Target, a bacterial RES domain-containing protein: MPTAWRLLKTKFAHDAFSGEGARLYGGRWNSSGTAMVYLGESVSLCALEVLVHLQATAPLDAYSLIRVDYDSSYMADVDQTALPPEWADSPPPAEVQQIGDSWVAGSAGLLLRVPSAIVPAESNILLNPKHPDFGTLRISAPVRFRFDPRLFK

Starting nanobody, numbered sequentially along its chain: EVQLVESGGGVVQPGRSLRLSCAASGFSISRGKMHWVRQAPGKGLEWIGNIYYSGNTKYNPSLKSLVTISRDDSTNTLYLQMNSLRAEDTAIYYCARSPYIKSKSVDAFAYWGKGTLVTVSS

Here is the predicted structure of the unmutated complex.
Amino acid sequence: MPTAWRLLKTKFAHDAFSGEGARLYGGRWNSSGTAMVYLGESVSLCALEVLVHLQATAPLDAYSLIRVDYDSSYMADVDQTALPPEWADSPPPAEVQQIGDSWVAGSAGLLLRVPSAIVPAESNILLNPKHPDFGTLRISAPVRFRFDPRLFK
Amino acid sequence: EVQLVESGGGVVQPGRSLRLSCAASGFSISRGKMHWVRQAPGKGLEWIGNIYYSGNTKYNPSLKSLVTISRDDSTNTLYLQMNSLRAEDTAIYYCARSPYIKSKSVDAFAYWGKGTLVTVSS
């Protein structure tokens, strides 16, 4: 079974798979109102995704890492060549957010592999938390994750 | 609402040229990957070629010398130029927008027109 990862603040680890943060604030692949869980294909990518928002200051909060094992038959892929050229911009274009919104609303699948705006040769994984096949995921207990302090000097 | 409307089909003699048009509405044709596809009577779909947001094109190798895809961003229109038409080019010609997701199914973002019939006949 392939593996994806979720890295988030420990205080939110009990709610890691509700998609509530993305529902409240939106993300690159969803607008506000759509519940979505963002996973990374590697622990290092997950860490980079967090680091870009820390603005060179050490985090005050503890972080937790969660392993997700999945059946590859539930994974679909975004065609990066079909995306608008601005897909990786900040803030995310509304057109890109609508891709994830429509994917969730249509219940089109459990997992969707998308390019990372930070490392476009690598991928993040979107998880529809309300998909009927959610129960097929093997989700680990959270484990403490520490950023190396040299990242913040 | 996204719509694609093909036009320019009709009856044409062998050896002649024909240009098909695809008028797009509800999105900008320059912001996506667009295709021409055809279906001959009793046959499956045959991919003709595509055009990327950059303007770069790719073609079915068997048709490459006979077709040219272009677009006019100001009129939001995709074109297919076909030269040296033959009886086997008789088909319904469709323009289409690539889906965002590579799955076997096309979702709400991928559209096909109704098609325009080209008949190559003496």

All structures and binding effects described here were predicted by computation rather than measured.

The first candidate carried F109Q in the nanobody's CDR3, and its predicted binding was greatly reduced relative to the starting design, which served as the baseline. F109 had only grazed target S102, yet the variant could not be placed reliably on the target. So slight a contact did not explain the loss.

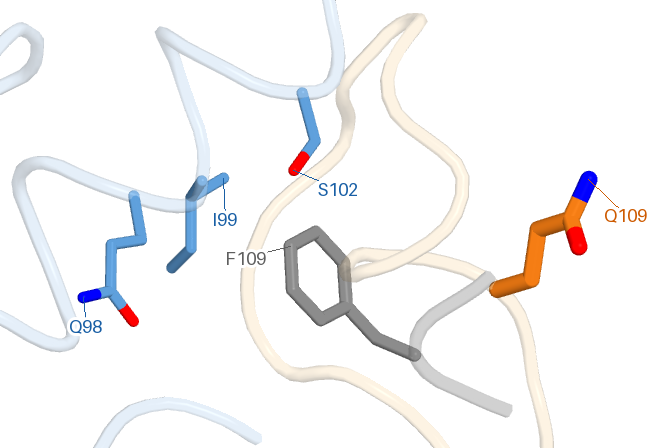
F109Q overlaid on the baseline pose near target Q98, I99 and S102, with the old side chain gray, the new one orange and target residues blue. Throughout, dashed lines are the polar contacts of just the one model drawn; the description keeps to bonds found in a majority of the models.

Combining K33Q in CDR1 with Y52F and Y53N in CDR2 was predicted to diminish binding sharply. K33 had formed a salt bridge with target D79 and a hydrogen bond to T81, while Y52 and Y53 had rested against target T81 and P85, respectively. No dependable complex emerged. Removing the charge opposite D79 may have contributed, but that replacement was not tested alone.

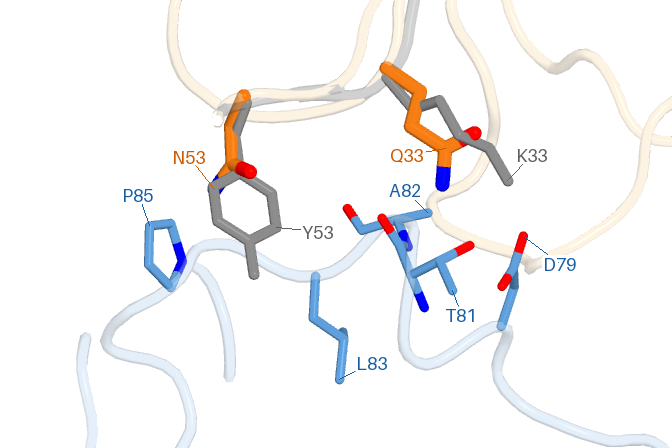
Y53N and K33Q overlaid on the baseline pose near target D79, T81 and P85.

The CDR3 replacement K102T ranked far worse than the baseline. K102 had made a backbone-to-backbone hydrogen bond with target D77 and lain along D77, V78 and D79. With threonine, the binding mode became uncertain. A short, branched residue may have covered this stretch poorly, and it offered no positive charge to the aspartates.

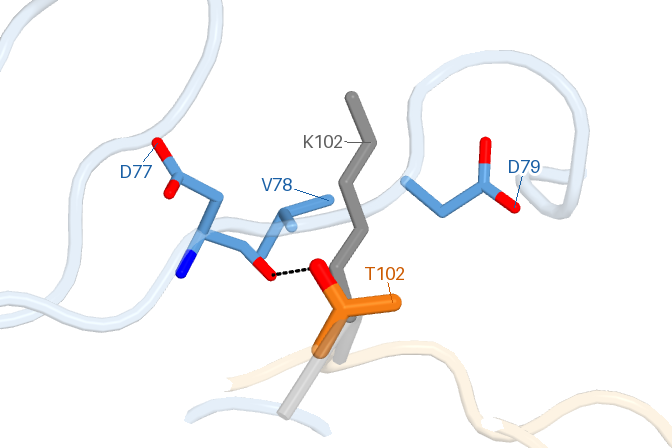
K102T beside target D77, V78 and D79.

Together, G32Y in CDR1 and S54D and K58D in CDR2 improved predicted binding, and this candidate became the baseline. Where glycine had made no lasting contact, Y32 hydrogen-bonded to E95 in a target helix. Binder positions 54 and 58 had no steady partner before or after. The tyrosine offered the most visible explanation, although its contribution was not isolated.

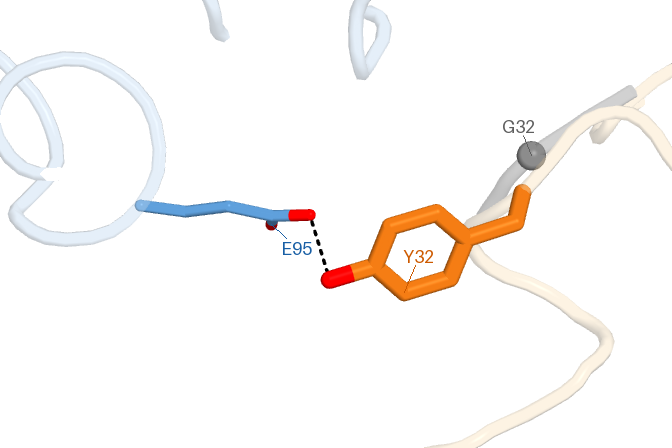
G32Y beside target E95.

Y53H in CDR2 was predicted to boost binding and was carried forward. The tyrosine had leaned on target P85, whereas histidine only brushed T81. Elsewhere, binder R31 and Y32 settled against target P85 and P84, respectively, and R97 regained a salt bridge to target E95 seen in the starting design, while Y100 left target A82. The smaller ring may have let the neighboring loops fit better.

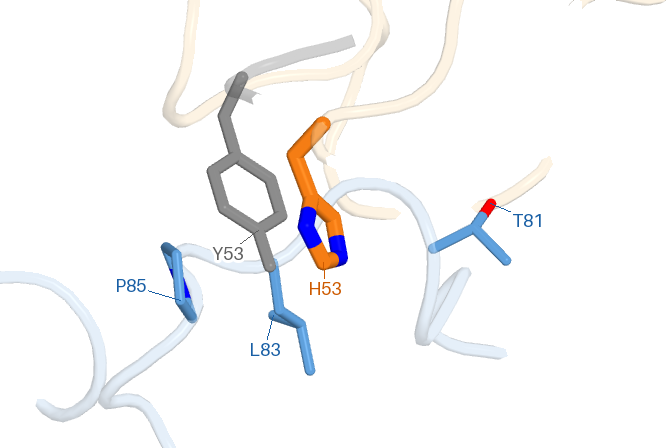
Y53H near target T81, L83 and P85.

With D107L in CDR3, predicted binding was essentially unchanged, and the baseline was kept. Neither aspartate nor leucine engaged the target steadily. Binder Y32 lost its contact with target P84 at no evident cost.

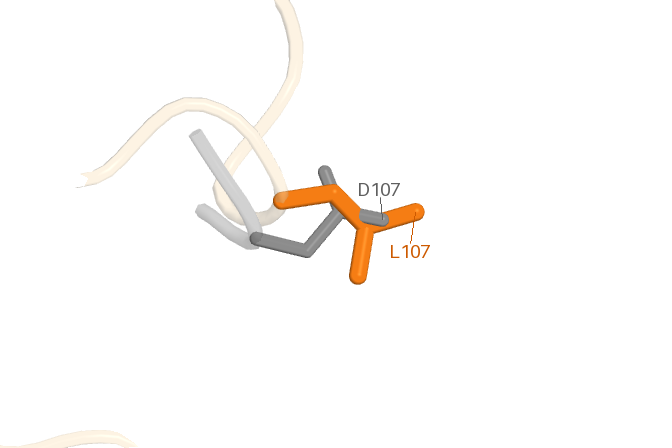
D107L, with no target residue close enough to be drawn.

R97H, also in CDR3, was predicted to be very harmful. Arginine had formed a salt bridge with target E95, and the histidine variant had no well-defined placement. Being shorter and mostly uncharged, histidine was probably a poor substitute near this acidic residue.

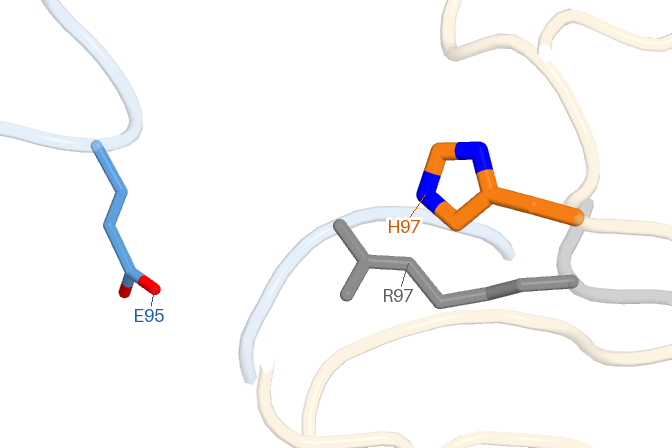
R97H near target E95.

A candidate bearing Y32F, Y52G, Y100I and I101F, spread over all three CDRs, ranked far worse. Binder Y32 and Y100 had hydrogen-bonded to target E95, Y52 had covered target T81, and I101 had nestled against target W103 and L112. No reliable complex was obtained. Loss of the tyrosine hydroxyls, lost packing and crowding by F101 were all plausible causes that could not be separated.

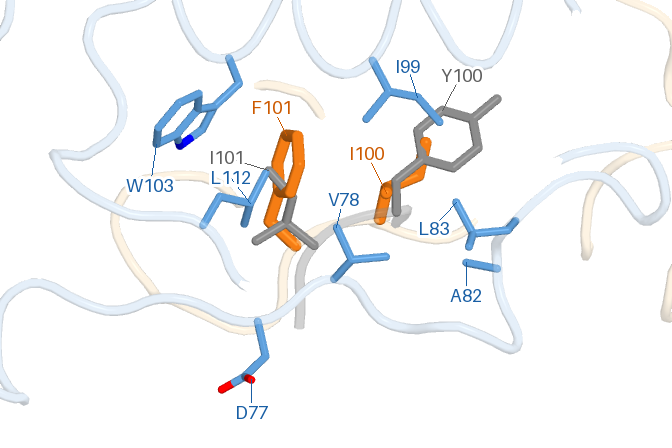
Y100I and I101F among target V78, I99, W103 and L112.

N56S in CDR2, together with V106G, D107L and A108S in CDR3, was predicted to be helpful, and all four entered the baseline. None of these positions held a steady target contact before or after. However, binder K104 gained hydrogen bonds to the backbone of target S73 and M75, while R31 lost its contact with target P85. The benefit may have come from a reshaped CDR3. D107L had been neutral alone, so it was unlikely to be the sole cause.

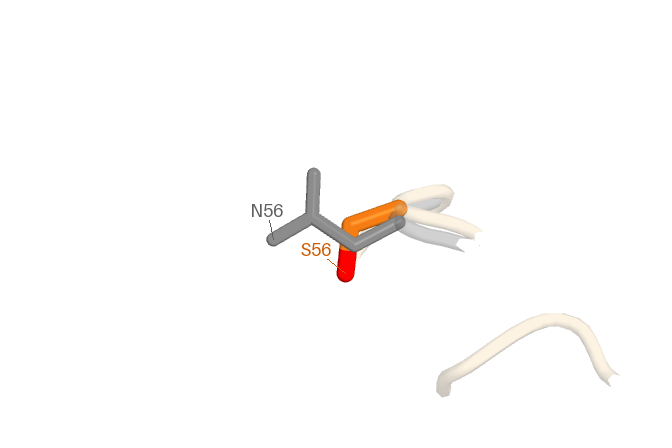
N56S, with no target residue close enough to be drawn.

Predicted binding was reduced by the combination of Y32R, K33R and Y100V. R32 formed a salt bridge with target E95 and a hydrogen bond to the A82 backbone, and R33 preserved the links to target D79 and T81. V100 kept the backbone bond to target D79 and touched V78 and I99, but did not reach E95. Binder K104 also lost its bonds to target S73 and M75. These losses may have outweighed the new arginine contacts.

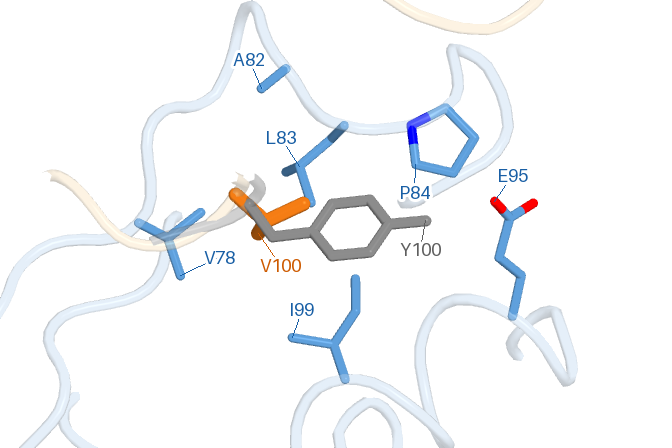
Y100V near target V78, E95 and I99.

S98Y in CDR3 was predicted to diminish binding severely. Serine had made only glancing contact with target A82, and the tyrosine variant found no convincing position on the target. There may have been too little room for an aromatic ring.

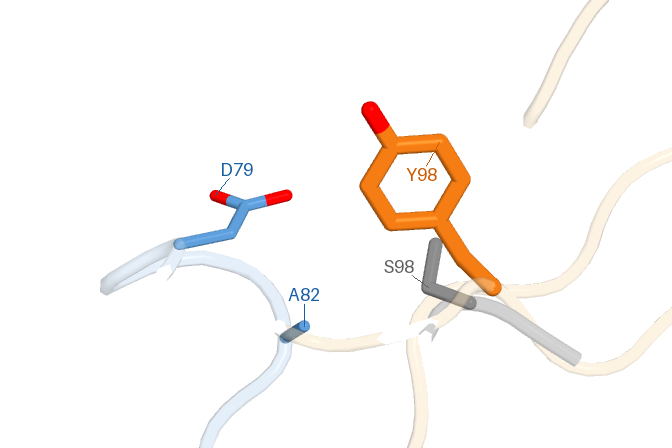
S98Y overlaid on the baseline pose near target D79 and A82.

The candidate with R31Y, Y32G and K104R ranked much worse. Binder position 31 traded salt bridges with target E86 and E95 for packing against P84 and P85. The return to glycine at position 32 removed a hydrogen bond to target E95, leaving a faint contact with A82. R104 bonded to the backbone of target S73 but not M75, and binder Y100 regained target A82. The added packing apparently could not replace the lost polar interactions.

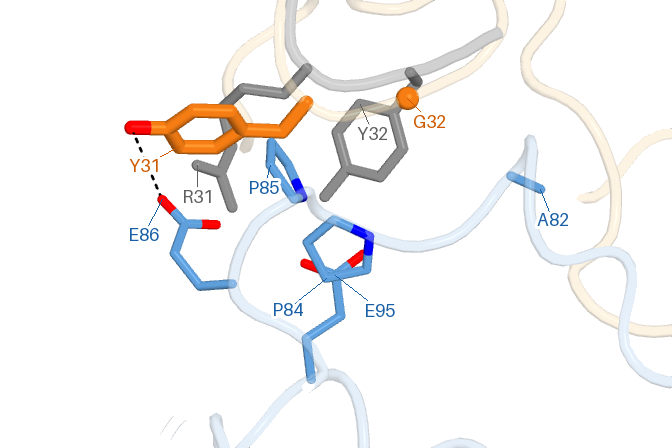
R31Y and Y32G near target P84, P85, E86 and E95.

Introducing Y32S, K33R, S98D and K102D greatly reduced predicted binding. Y32 had engaged target E95, and K102 had lain along target D77 and D79, but the variant gave no trustworthy binding mode. Because R33 had preserved its contacts earlier, likelier causes were the missing tyrosine and repulsion between the new aspartates and this acidic surface.

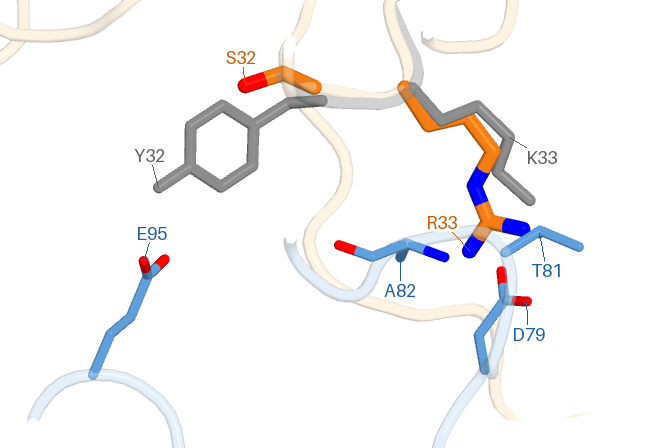
K33R and Y32S overlaid on the baseline pose near target D79, T81 and E95.

On its own, Y100K was predicted to be strongly harmful. Lysine retained the backbone bond to target D79 and the contact with I99, and added a hydrogen bond to the A82 backbone. Binder H53 also bonded to the backbone of target L83. However, neither position 100 nor Y32 engaged target E95 any longer, suggesting that Y100 had organized this region in a way that a flexible, charged chain could not.

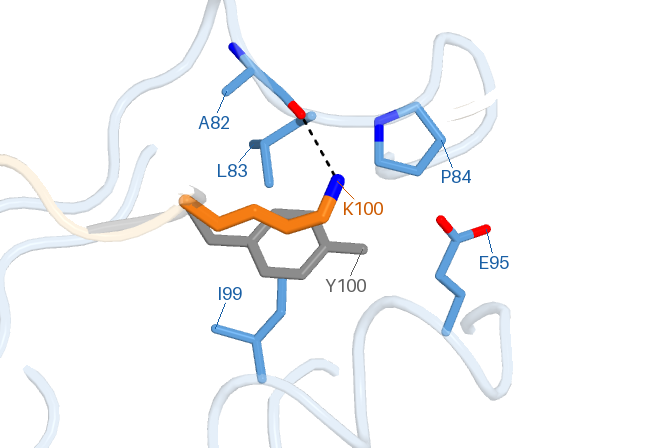
Y100K near target A82, E95 and I99.

Y32K, Y52T, S98Y and Y100M together ranked far worse than the baseline. They removed the tyrosines that had met target E95 and T81, and the complex could not be modelled with confidence. S98Y had been very harmful alone and might have sufficed, so little could be concluded about the other replacements.

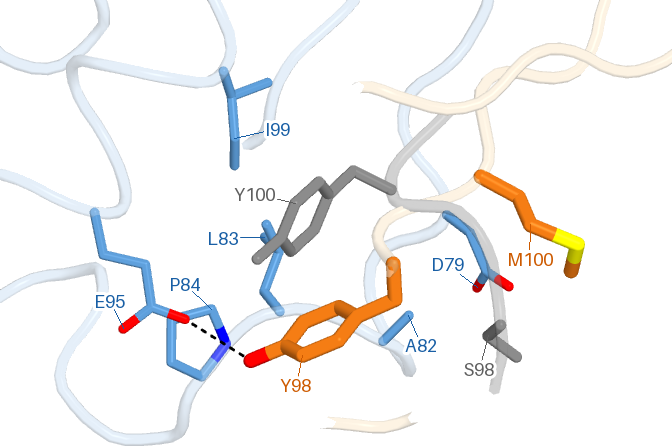
Y100M and S98Y near target D79, A82, E95 and I99.

The best design carried G32Y, Y53H, S54D, N56S, K58D, V106G, D107L and A108S. It ranked far better than the starting nanobody, and its interface was predicted with moderate confidence.

Final sequence: EVQLVESGGGVVQPGRSLRLSCAASGFSISRYKMHWVRQAPGKGLEWIGNIYHDGSTDYNPSLKSLVTISRDDSTNTLYLQMNSLRAEDTAIYYCARSPYIKSKSGLSFAYWGKGTLVTVSS

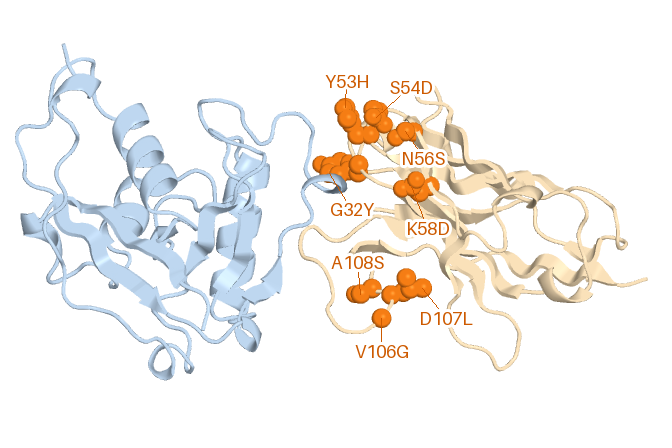
The final complex, with the target pale blue, the nanobody pale orange and side chains that differ from the start as orange spheres.

Overall, the predictions favored meeting this target's acidic residues with well-placed positive charges and tyrosines: binder R31 opposite target E86 and E95, K33 opposite target D79 and T81, and Y32 and Y100 both on target E95. In CDR3, Y100 and K102 paired with the target backbone at D79 and D77, hydrophobic I101 lay against target W103 and L112, and K104 reached the backbone of target S73 and M75. In CDR2, Y52 covered target T81, and histidine was preferred to tyrosine at position 53. The predictions also favored keeping binder R97, F109 and the small S98, although none made a firm contact in the final model. They disfavored tyrosine at position 98, lysine at 100, threonine at 102, and combinations that stripped target E95 of its polar partners or put aspartates near D77 and D79.